# Design review: a minibinder against an Acetobacteraceae DUF3553 protein

The target is a DUF3553 domain-containing protein from Acetobacteraceae.

Target sequence: MQDTEHSSWADTGMRGSFCSFLEPGQFVVHPVHPEWGTGQVQSAIGVRVTVNFEHQGKVMIDASRVELQIFSG

Starting binder sequence: SIEEEIERALEEIKRKYPRIKSIMFQIRGNKVFVLMELETDSGEPIIESIIIVKKGGIVEMINAMVFHPEYAREIERINEDIYEALKKILQ

In silico complex, binder last:
């Protein structure tokens, strides 16, 4: 039951939607860690997203596993 | 306005450091989120961010850790210049 390979599944139909959502400058909240406060996306290269959170500092997020909640005014 | 003062200060910093491709900022409550794009020798850009916070009359720079050893000293100098300029504006 253990999947050790993820590359082919990550390249199917979902890739375009996730990558196009996250850009430098966007504001996000982590769905599991709301206590980290507001984060600003610093960089987004594929699924590797670096976010500067008010209360946690700069954190690298795997956007294929974590759906960051985008909000902006 | 404060936005115009910040924009002017960041433009001066951009002129001082040729590696800076762009700087942008957003004010959210008592915080100024600053994000900048830097040229590298390899051609791959570096994007760096800091947060300037005014709380209780004190202006601080937070979340400024730099993970790029080749450019860390220059990035740290730029961040310090941004902090000092915005501190003057926000105090």
């Amino acid at each position: 039951m253990q999947d050790t390979e993820h590359s082919s599944w990550a390249d199917t139909g979902m890739r375009g939607s996730f990558c196009s959502f996250l850009e430098p400058g966007q504001f996000v909240v982590h769905p599991v860690h709301p206590e980290w406060g507001t984060g600003q996306v610093q960089s987004a290269i594929g699924v590797r997203v670096t976010v500067n959170f008010e209360h946690q500092g700069k954190v690298m997020i795997d956007a294929s596993r974590v759906e960051l909640q985008i909000f902006s005014g | 306005s404060i936005e115009e003062e910040i924009e002017r200060a960041l433009e001066e910093i951009k002129r001082k450091y040729p590696r800076i491709k762009s700087i942008m900022f957003q004010i959210r409550g008592n915080k100024v989120f600053v994000l900048m794009e830097l040229e590298t020798d390899s051609g791959e850009p570096i994007i760096e961010s800091i947060i300037i916070v005014k709380k209780g009359g004190i202006v601080e720079m937070i979340n400024a850790m730099v993970f790029h050893p080749e450019y860390a000293r220059e990035i740290e100098r730029i961040n310090e210049d941004i902090y000092e300029a915005l501190k003057k504006i926000l105090q």

All structures and effects on binding here are computed predictions, not measurements.

## 1. Positions 35 and 49

With tyrosine in place of Leu35 and tryptophan in place of Ser49, the binder comes out far behind the starting design in the prediction. Leu35, on the binder's second strand, rests against target Pro24 and Gln40, while Ser49, on the third, hydrogen-bonds to target Gln42, Asn52 and Lys58. The variant cannot be placed reliably on the target, so crowding by the two rings is only an inference.

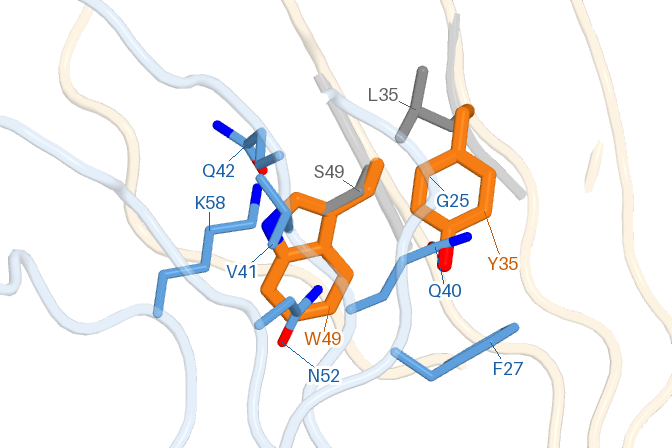
Tyrosine at 35 and tryptophan at 49 overlaid on the starting pose near target Gln40, Gln42 and Asn52, with old side chains gray, new ones orange and target residues blue. Dashes in these pictures mark polar contacts in a single prediction; a bond that most other predictions lack is treated as absent in the text.

## 2. Positions 49 and 63

Asparagine in place of Ser49 and threonine in place of Asn63 send computed binding sharply down. Asn63, in a binder loop, hydrogen-bonds to target Asn52 and the backbone of Phe53, and lies against Gly57. Both mutations alter partners of target Asn52 and may disrupt one shared network, though the new contacts are uncertain.

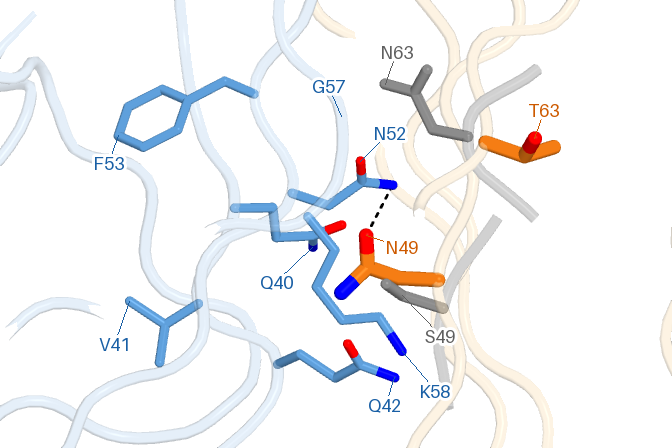
Asparagine at 49 and threonine at 63, with target Gln42, Asn52 and Phe53.

## 3. Positions 33 and 65

Methionine in place of Phe33, with valine in place of Met65, is expected to give a much weaker binder. Phe33, on the second strand, meets target Phe27, Gln40 and Glu54, and the loop backbone at Met65 hydrogen-bonds to target Lys58. No dependable complex emerges, but losing the ring or straining the loop with a branched residue could be responsible.

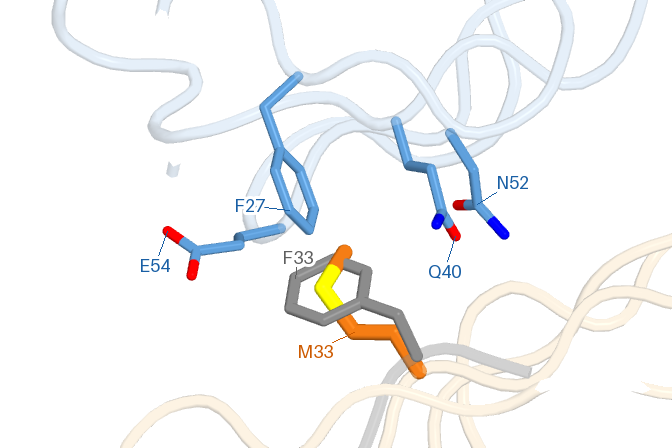
Methionine at 33, with target Phe27, Gln40 and Glu54.

## 4. Positions 47 and 65

The variant with glycine in place of both Ile47 and Met65 is predicted to bind far more weakly. Ile47, on the third strand, contacts target Pro24 and makes a backbone hydrogen bond to Gln42. Glycine can still form such bonds, but its flexibility may loosen both strand and loop; how this variant docks is unresolved.

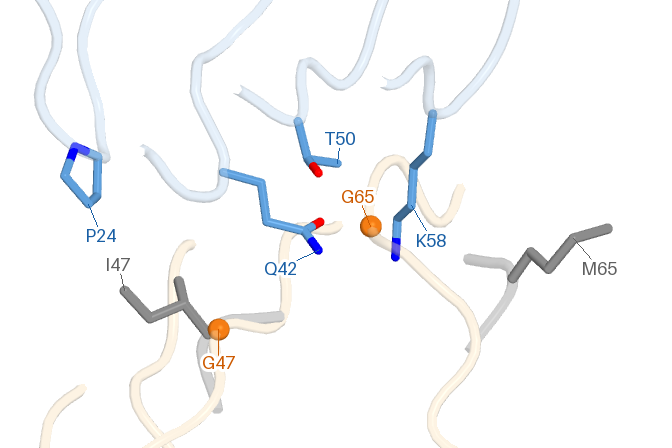
Glycines at 47 and 65 overlaid on the starting pose, near target Pro24, Gln42 and Lys58.

## 5. Positions 48 and 62

Computed binding drops steeply with asparagine in place of Glu48 and tyrosine in place of Ile62. A neutral amide cannot keep the salt bridge from third-strand Glu48 to target Lys58, whereas Ile62, on the fourth strand, only grazes target Glu54. The lost charge is a plausible cause, without a trustworthy structure to confirm it.

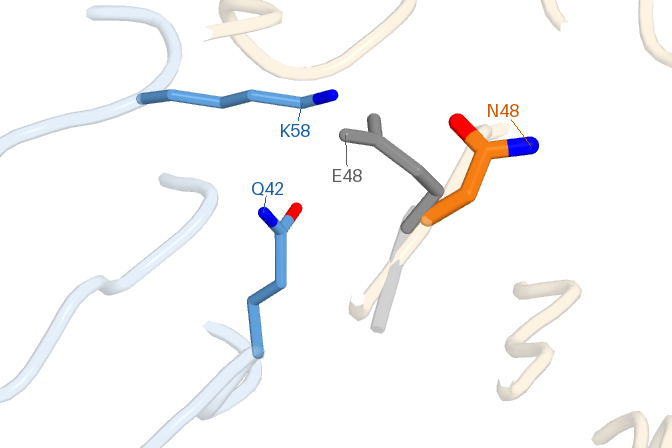
Asparagine at 48 overlaid on the starting pose, beside target Gln42 and Lys58.

## 6. Positions 33 and 49

Tyrosine in place of Phe33 and glutamine in place of Ser49 leave the design far behind in the prediction. Tyrosine adds a hydroxyl to the ring beside target Phe27, and glutamine may be too long to reproduce serine's bonds to target Gln42 and Asn52. The binding geometry is too uncertain to check either idea.

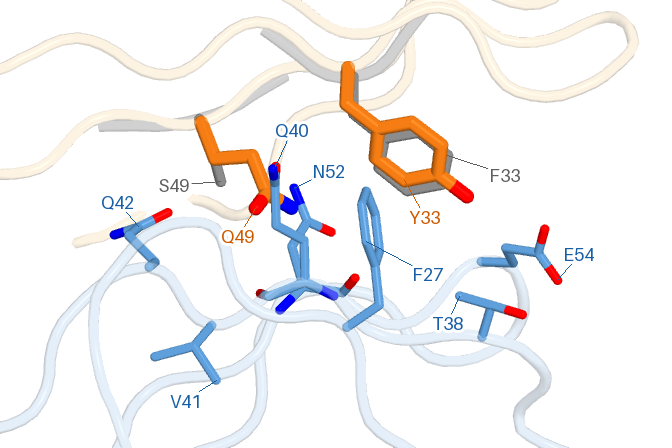
Tyrosine at 33 and glutamine at 49 superimposed on the starting pose, with target Phe27, Gln42 and Asn52.

## 7. Positions 48 and 63

A much weaker binder is expected from leucine in place of Glu48 and tyrosine in place of Asn63. Leucine offers no charge to target Lys58, and tyrosine probably cannot mimic the compact amide's hydrogen bonding around target Asn52 and Phe53. The prediction settles on no clear arrangement.

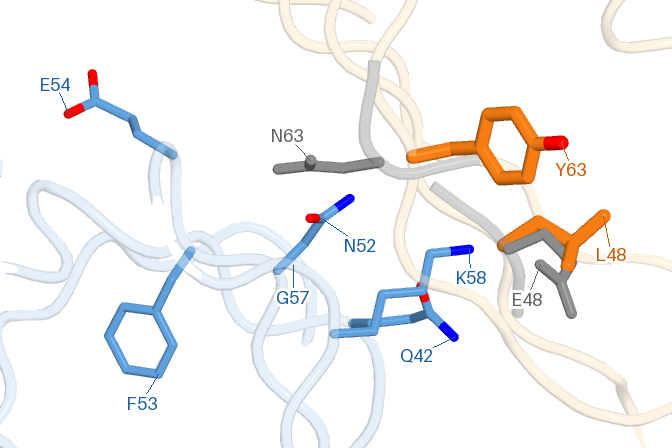
Leucine at 48 and tyrosine at 63 overlaid on the starting pose, near target Asn52, Phe53 and Lys58.

## 8. Positions 35 and 62

With proline in place of Leu35 and phenylalanine in place of Ile62, computed binding falls a long way. Proline removes the leucine side chain from target Pro24 and Gln40 and lacks the backbone NH used in strand pairing. A distorted sheet seems plausible, although the modelled complex is unreliable.

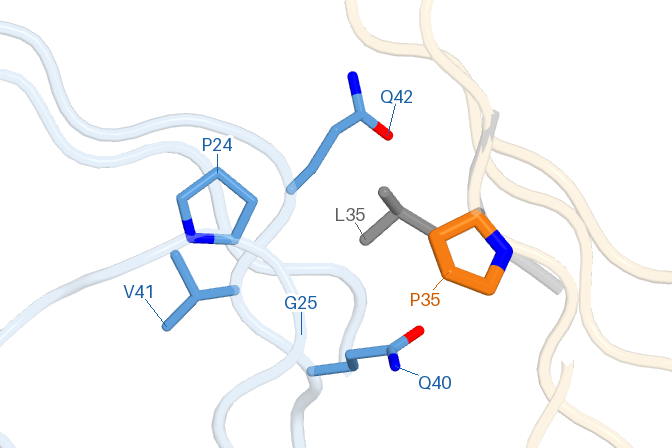
Proline at 35 superimposed on the starting pose, with target Pro24 and Gln40.

## 9. Positions 48 and 51

The design carrying lysine in place of Glu48 and serine in place of Ile51 is predicted to bind much more weakly. Attraction to target Lys58 presumably turns into repulsion, while serine shortens a third-strand side chain that leans on target Asn52. The new contacts cannot be read with confidence.

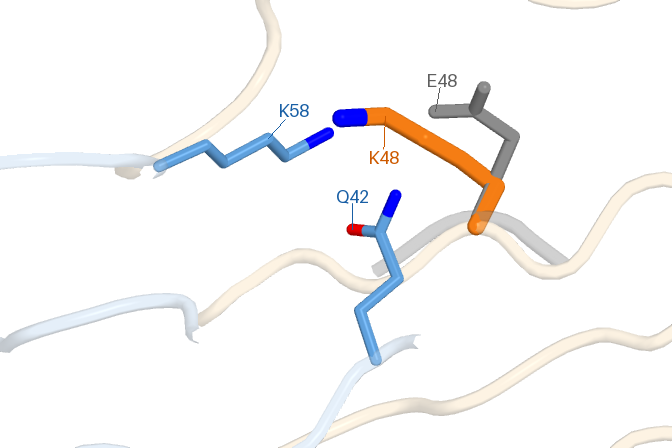
Lysine at 48 overlaid on the starting pose, beside target Gln42 and Lys58.

## 10. Positions 33 and 47

Tyrosine in place of Phe33, now paired with alanine in place of Ile47, comes out far behind in the prediction. Alanine offers less surface to target Pro24 and Gln42, and no credible docking results. Both Tyr33 variants fare poorly, suggesting an unwelcome hydroxyl, but neither isolates it.

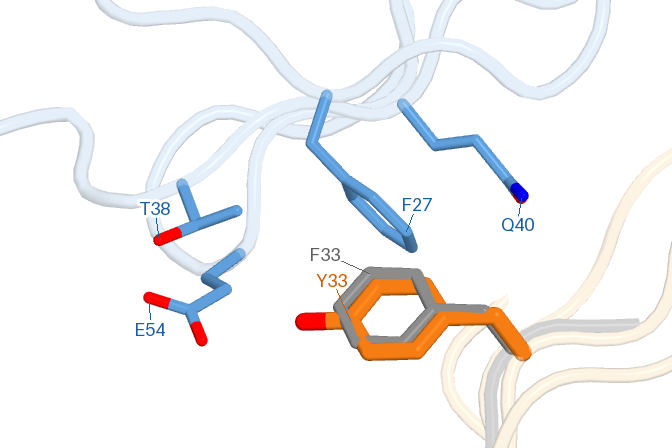
Tyrosine at 33 overlaid on the starting pose, near target Phe27, Thr38 and Gln40.

## 11. Positions 47 and 63

Tyrosine in place of Ile47 and lysine in place of Asn63 lower computed binding greatly. The ring may fit poorly by target Pro24, and lysine gives up the amide that engages target Asn52 and Phe53, though the variant's placement is doubtful. The starting design remains the current lead.

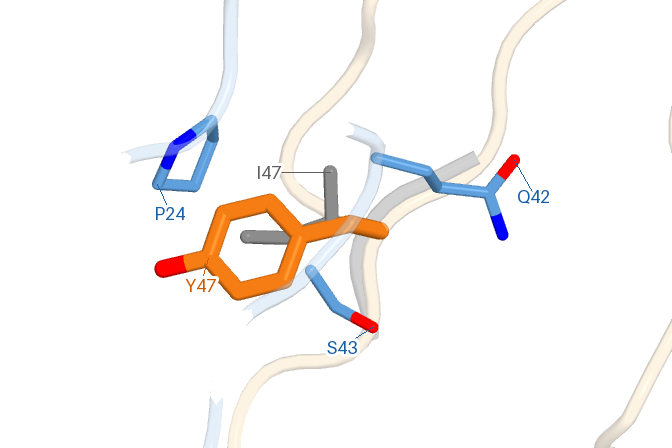
Tyrosine at 47 superimposed on the starting pose, with target Pro24, Gln42 and Ser43.

## 12. Positions 24 and 83

With threonine in place of Met24 and phenylalanine in place of Tyr83, the binder comes out far ahead in the prediction. Neither position, on its first strand and second helix respectively, holds a steady target contact before or after, and binder Leu35 loses its contact with target Gln40.

The contacts do not explain the gain. Threonine's preference for strands or phenylalanine's greater hydrophobicity might help the binder's own fold. Both mutations carry forward in what is now the current lead.

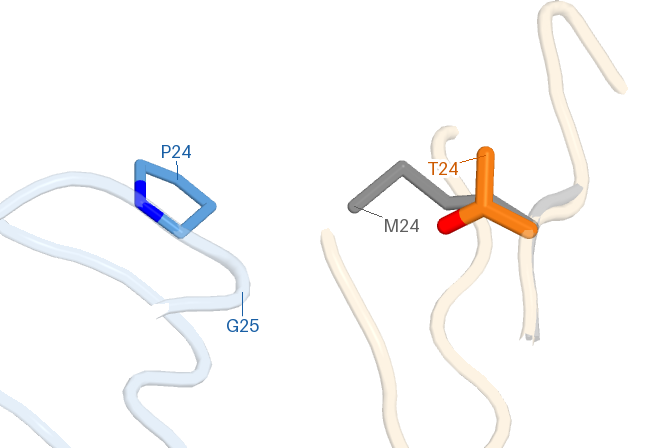
Threonine at binder position 24, with target Pro24 and Gly25.

## 13. Positions 31 and 34

Isoleucine in place of Lys31 and phenylalanine in place of Val34, both on the second strand, take computed binding down from the current lead. Ile31 still touches target Glu54 but loses lysine's salt bridge to it, and position 34 only skims target Gln40 either way.

Binder Phe33, Leu35 and Ser49 gain contacts with target Thr38, Gly25 and Gln40 respectively, while binder Ile47 lets go of target Pro24 and Gln42. The losses appear to outweigh the gains.

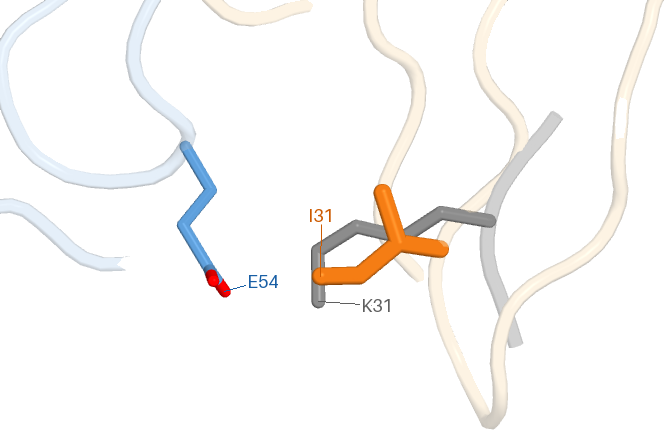
Isoleucine at 31, beside target Glu54.

## 14. Positions 33 and 67

The variant with tryptophan in place of Phe33 and threonine in place of Phe67 is predicted to bind more tightly. Trp33 keeps target Phe27 and Gln40 and trades Glu54 for Thr38. In the binder loop, Thr67 stays against target Lys58 and adds a hydrogen bond to Gln42.

Elsewhere, binder Gln26 gains a hydrogen bond to the backbone of target Gly25, Leu35 regains target Gln40, and Ile51 eases away from target Asn52. The broader ring, the new hydroxyl or both could account for the gain. This variant becomes the current lead.

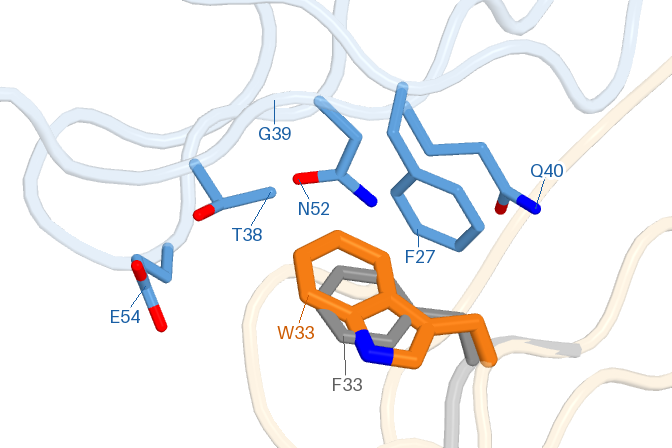
Tryptophan at 33, with target Phe27, Thr38 and Gln40.

## 15. Positions 35 and 50

Valine in place of both Leu35 and Ile50 is expected to make a weaker binder. Where Leu35 sits against target Pro24 and Gln40, Val35 scarcely reaches Gly25 and Gln40. Third-strand position 50 stays at the fringe of target Asn52, so lost reach at 35 is the likelier explanation.

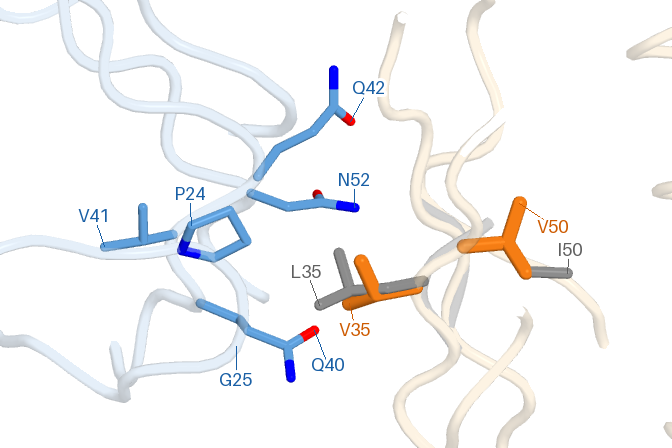
Valines at 35 and 50, with target Pro24, Gln40 and Asn52.

## 16. Positions 47 and 62

Computed binding is essentially unchanged with serine in place of Ile47 and histidine in place of Ile62. Ser47 loses target Pro24 but keeps its hold on Gln42 and adds a hydrogen bond to that residue's backbone, which may compensate. His62 loses isoleucine's faint contact with target Glu54.

Binder Trp33 and Ile51 pick up target Gly39 and Glu54 respectively, Leu35 shifts from target Gln40 to Gln42, and Asn63 leaves target Gly57. Neither mutation is carried forward.

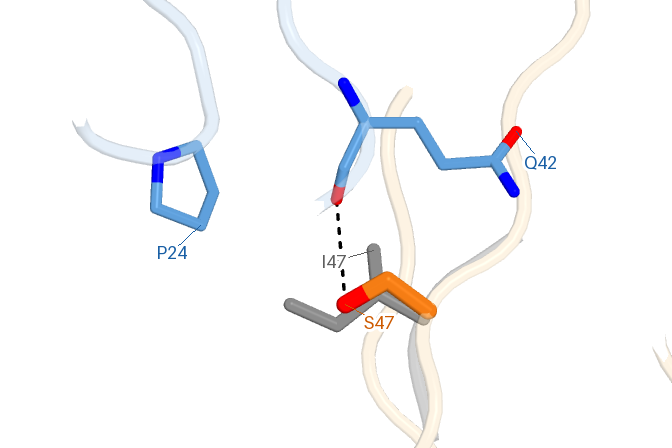
Serine at 47, with target Pro24 and Gln42.

## 17. Positions 51 and 68

Arginine in place of Ile51 and tyrosine in place of His68 put the variant far behind in the prediction. Ile51 only brushes target Asn52 and Glu54, whereas Arg51 lies against Glu54 and hydrogen-bonds to its backbone. Loop position 68 loses a marginal contact with target Gln42, and binder Arg28 parts from target Phe71. These changes do not readily explain so large a drop.

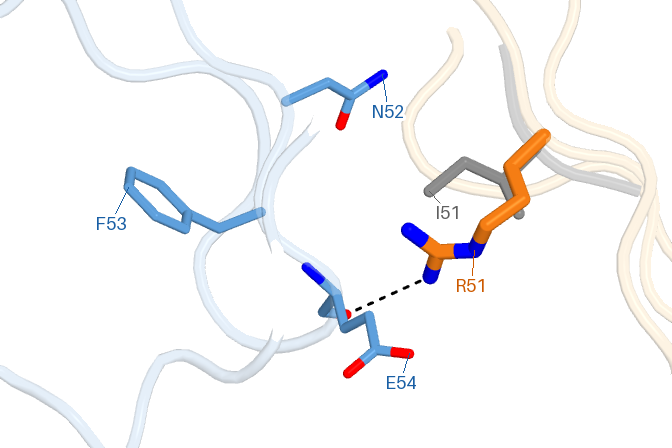
Arginine at 51, with target Asn52, Phe53 and Glu54.

## 18. Positions 48 and 49

With lysine in place of Glu48 and asparagine in place of Ser49, the design is predicted to bind far more weakly than the current lead. Its position on the target is undetermined. As in earlier variants, a broken salt bridge to target Lys58 and disturbed hydrogen bonds to Gln42 and Asn52 are plausible causes.

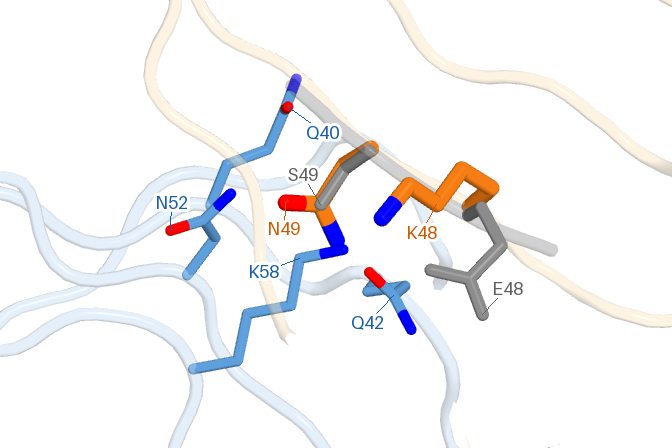
Lysine at 48 and asparagine at 49 overlaid on the current lead's pose, near target Gln42, Asn52 and Lys58.

## What the predictions favor

The best design is variant 14, which carries Thr24, Trp33, Thr67 and Phe83 and is predicted to bind far more tightly than the start, with a confidently modelled interface.

Final binder sequence: SIEEEIERALEEIKRKYPRIKSITFQIRGNKVWVLMELETDSGEPIIESIIIVKKGGIVEMINAMVTHPEYAREIERINEDIFEALKKILQ

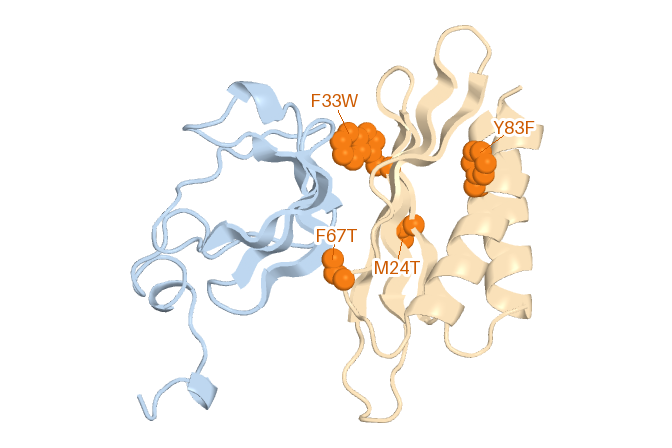
The final complex, with the target pale blue, the binder pale orange and side chains that differ from the start as orange spheres.

The predictions favor a closely fitted polar network around target Gln42, Asn52 and Lys58. The binder supplies it through an acidic Glu48, a small Ser49, the amide of Asn63, a hydrogen bond from Thr67, and backbone bonds from positions 47 and 65. Every variant that alters 48, 49 or 63 falls far behind. Position 47 appears to accept isoleucine or a hydrogen-bonding serine.

Alongside this network, they favor a broad aromatic Trp33 against target Phe27, Thr38 and Gln40, and leucine's reach at 35 toward target Pro24. Binder Gln26 and Arg28 also cover target Phe27, and a positive Lys31 pairs with target Glu54. Binder Thr24 and Phe83 are worth keeping together despite having no steady target contact.

The predictions argue against larger residues at 49, neutral or positive ones at 48, methionine or tyrosine at 33, and tyrosine, proline or valine at 35. Variants with glycine, alanine or tyrosine at 47, serine or arginine at 51, or glycine or valine at 65 also trail. Every variant changes two residues, so these preferences for single positions remain inferences.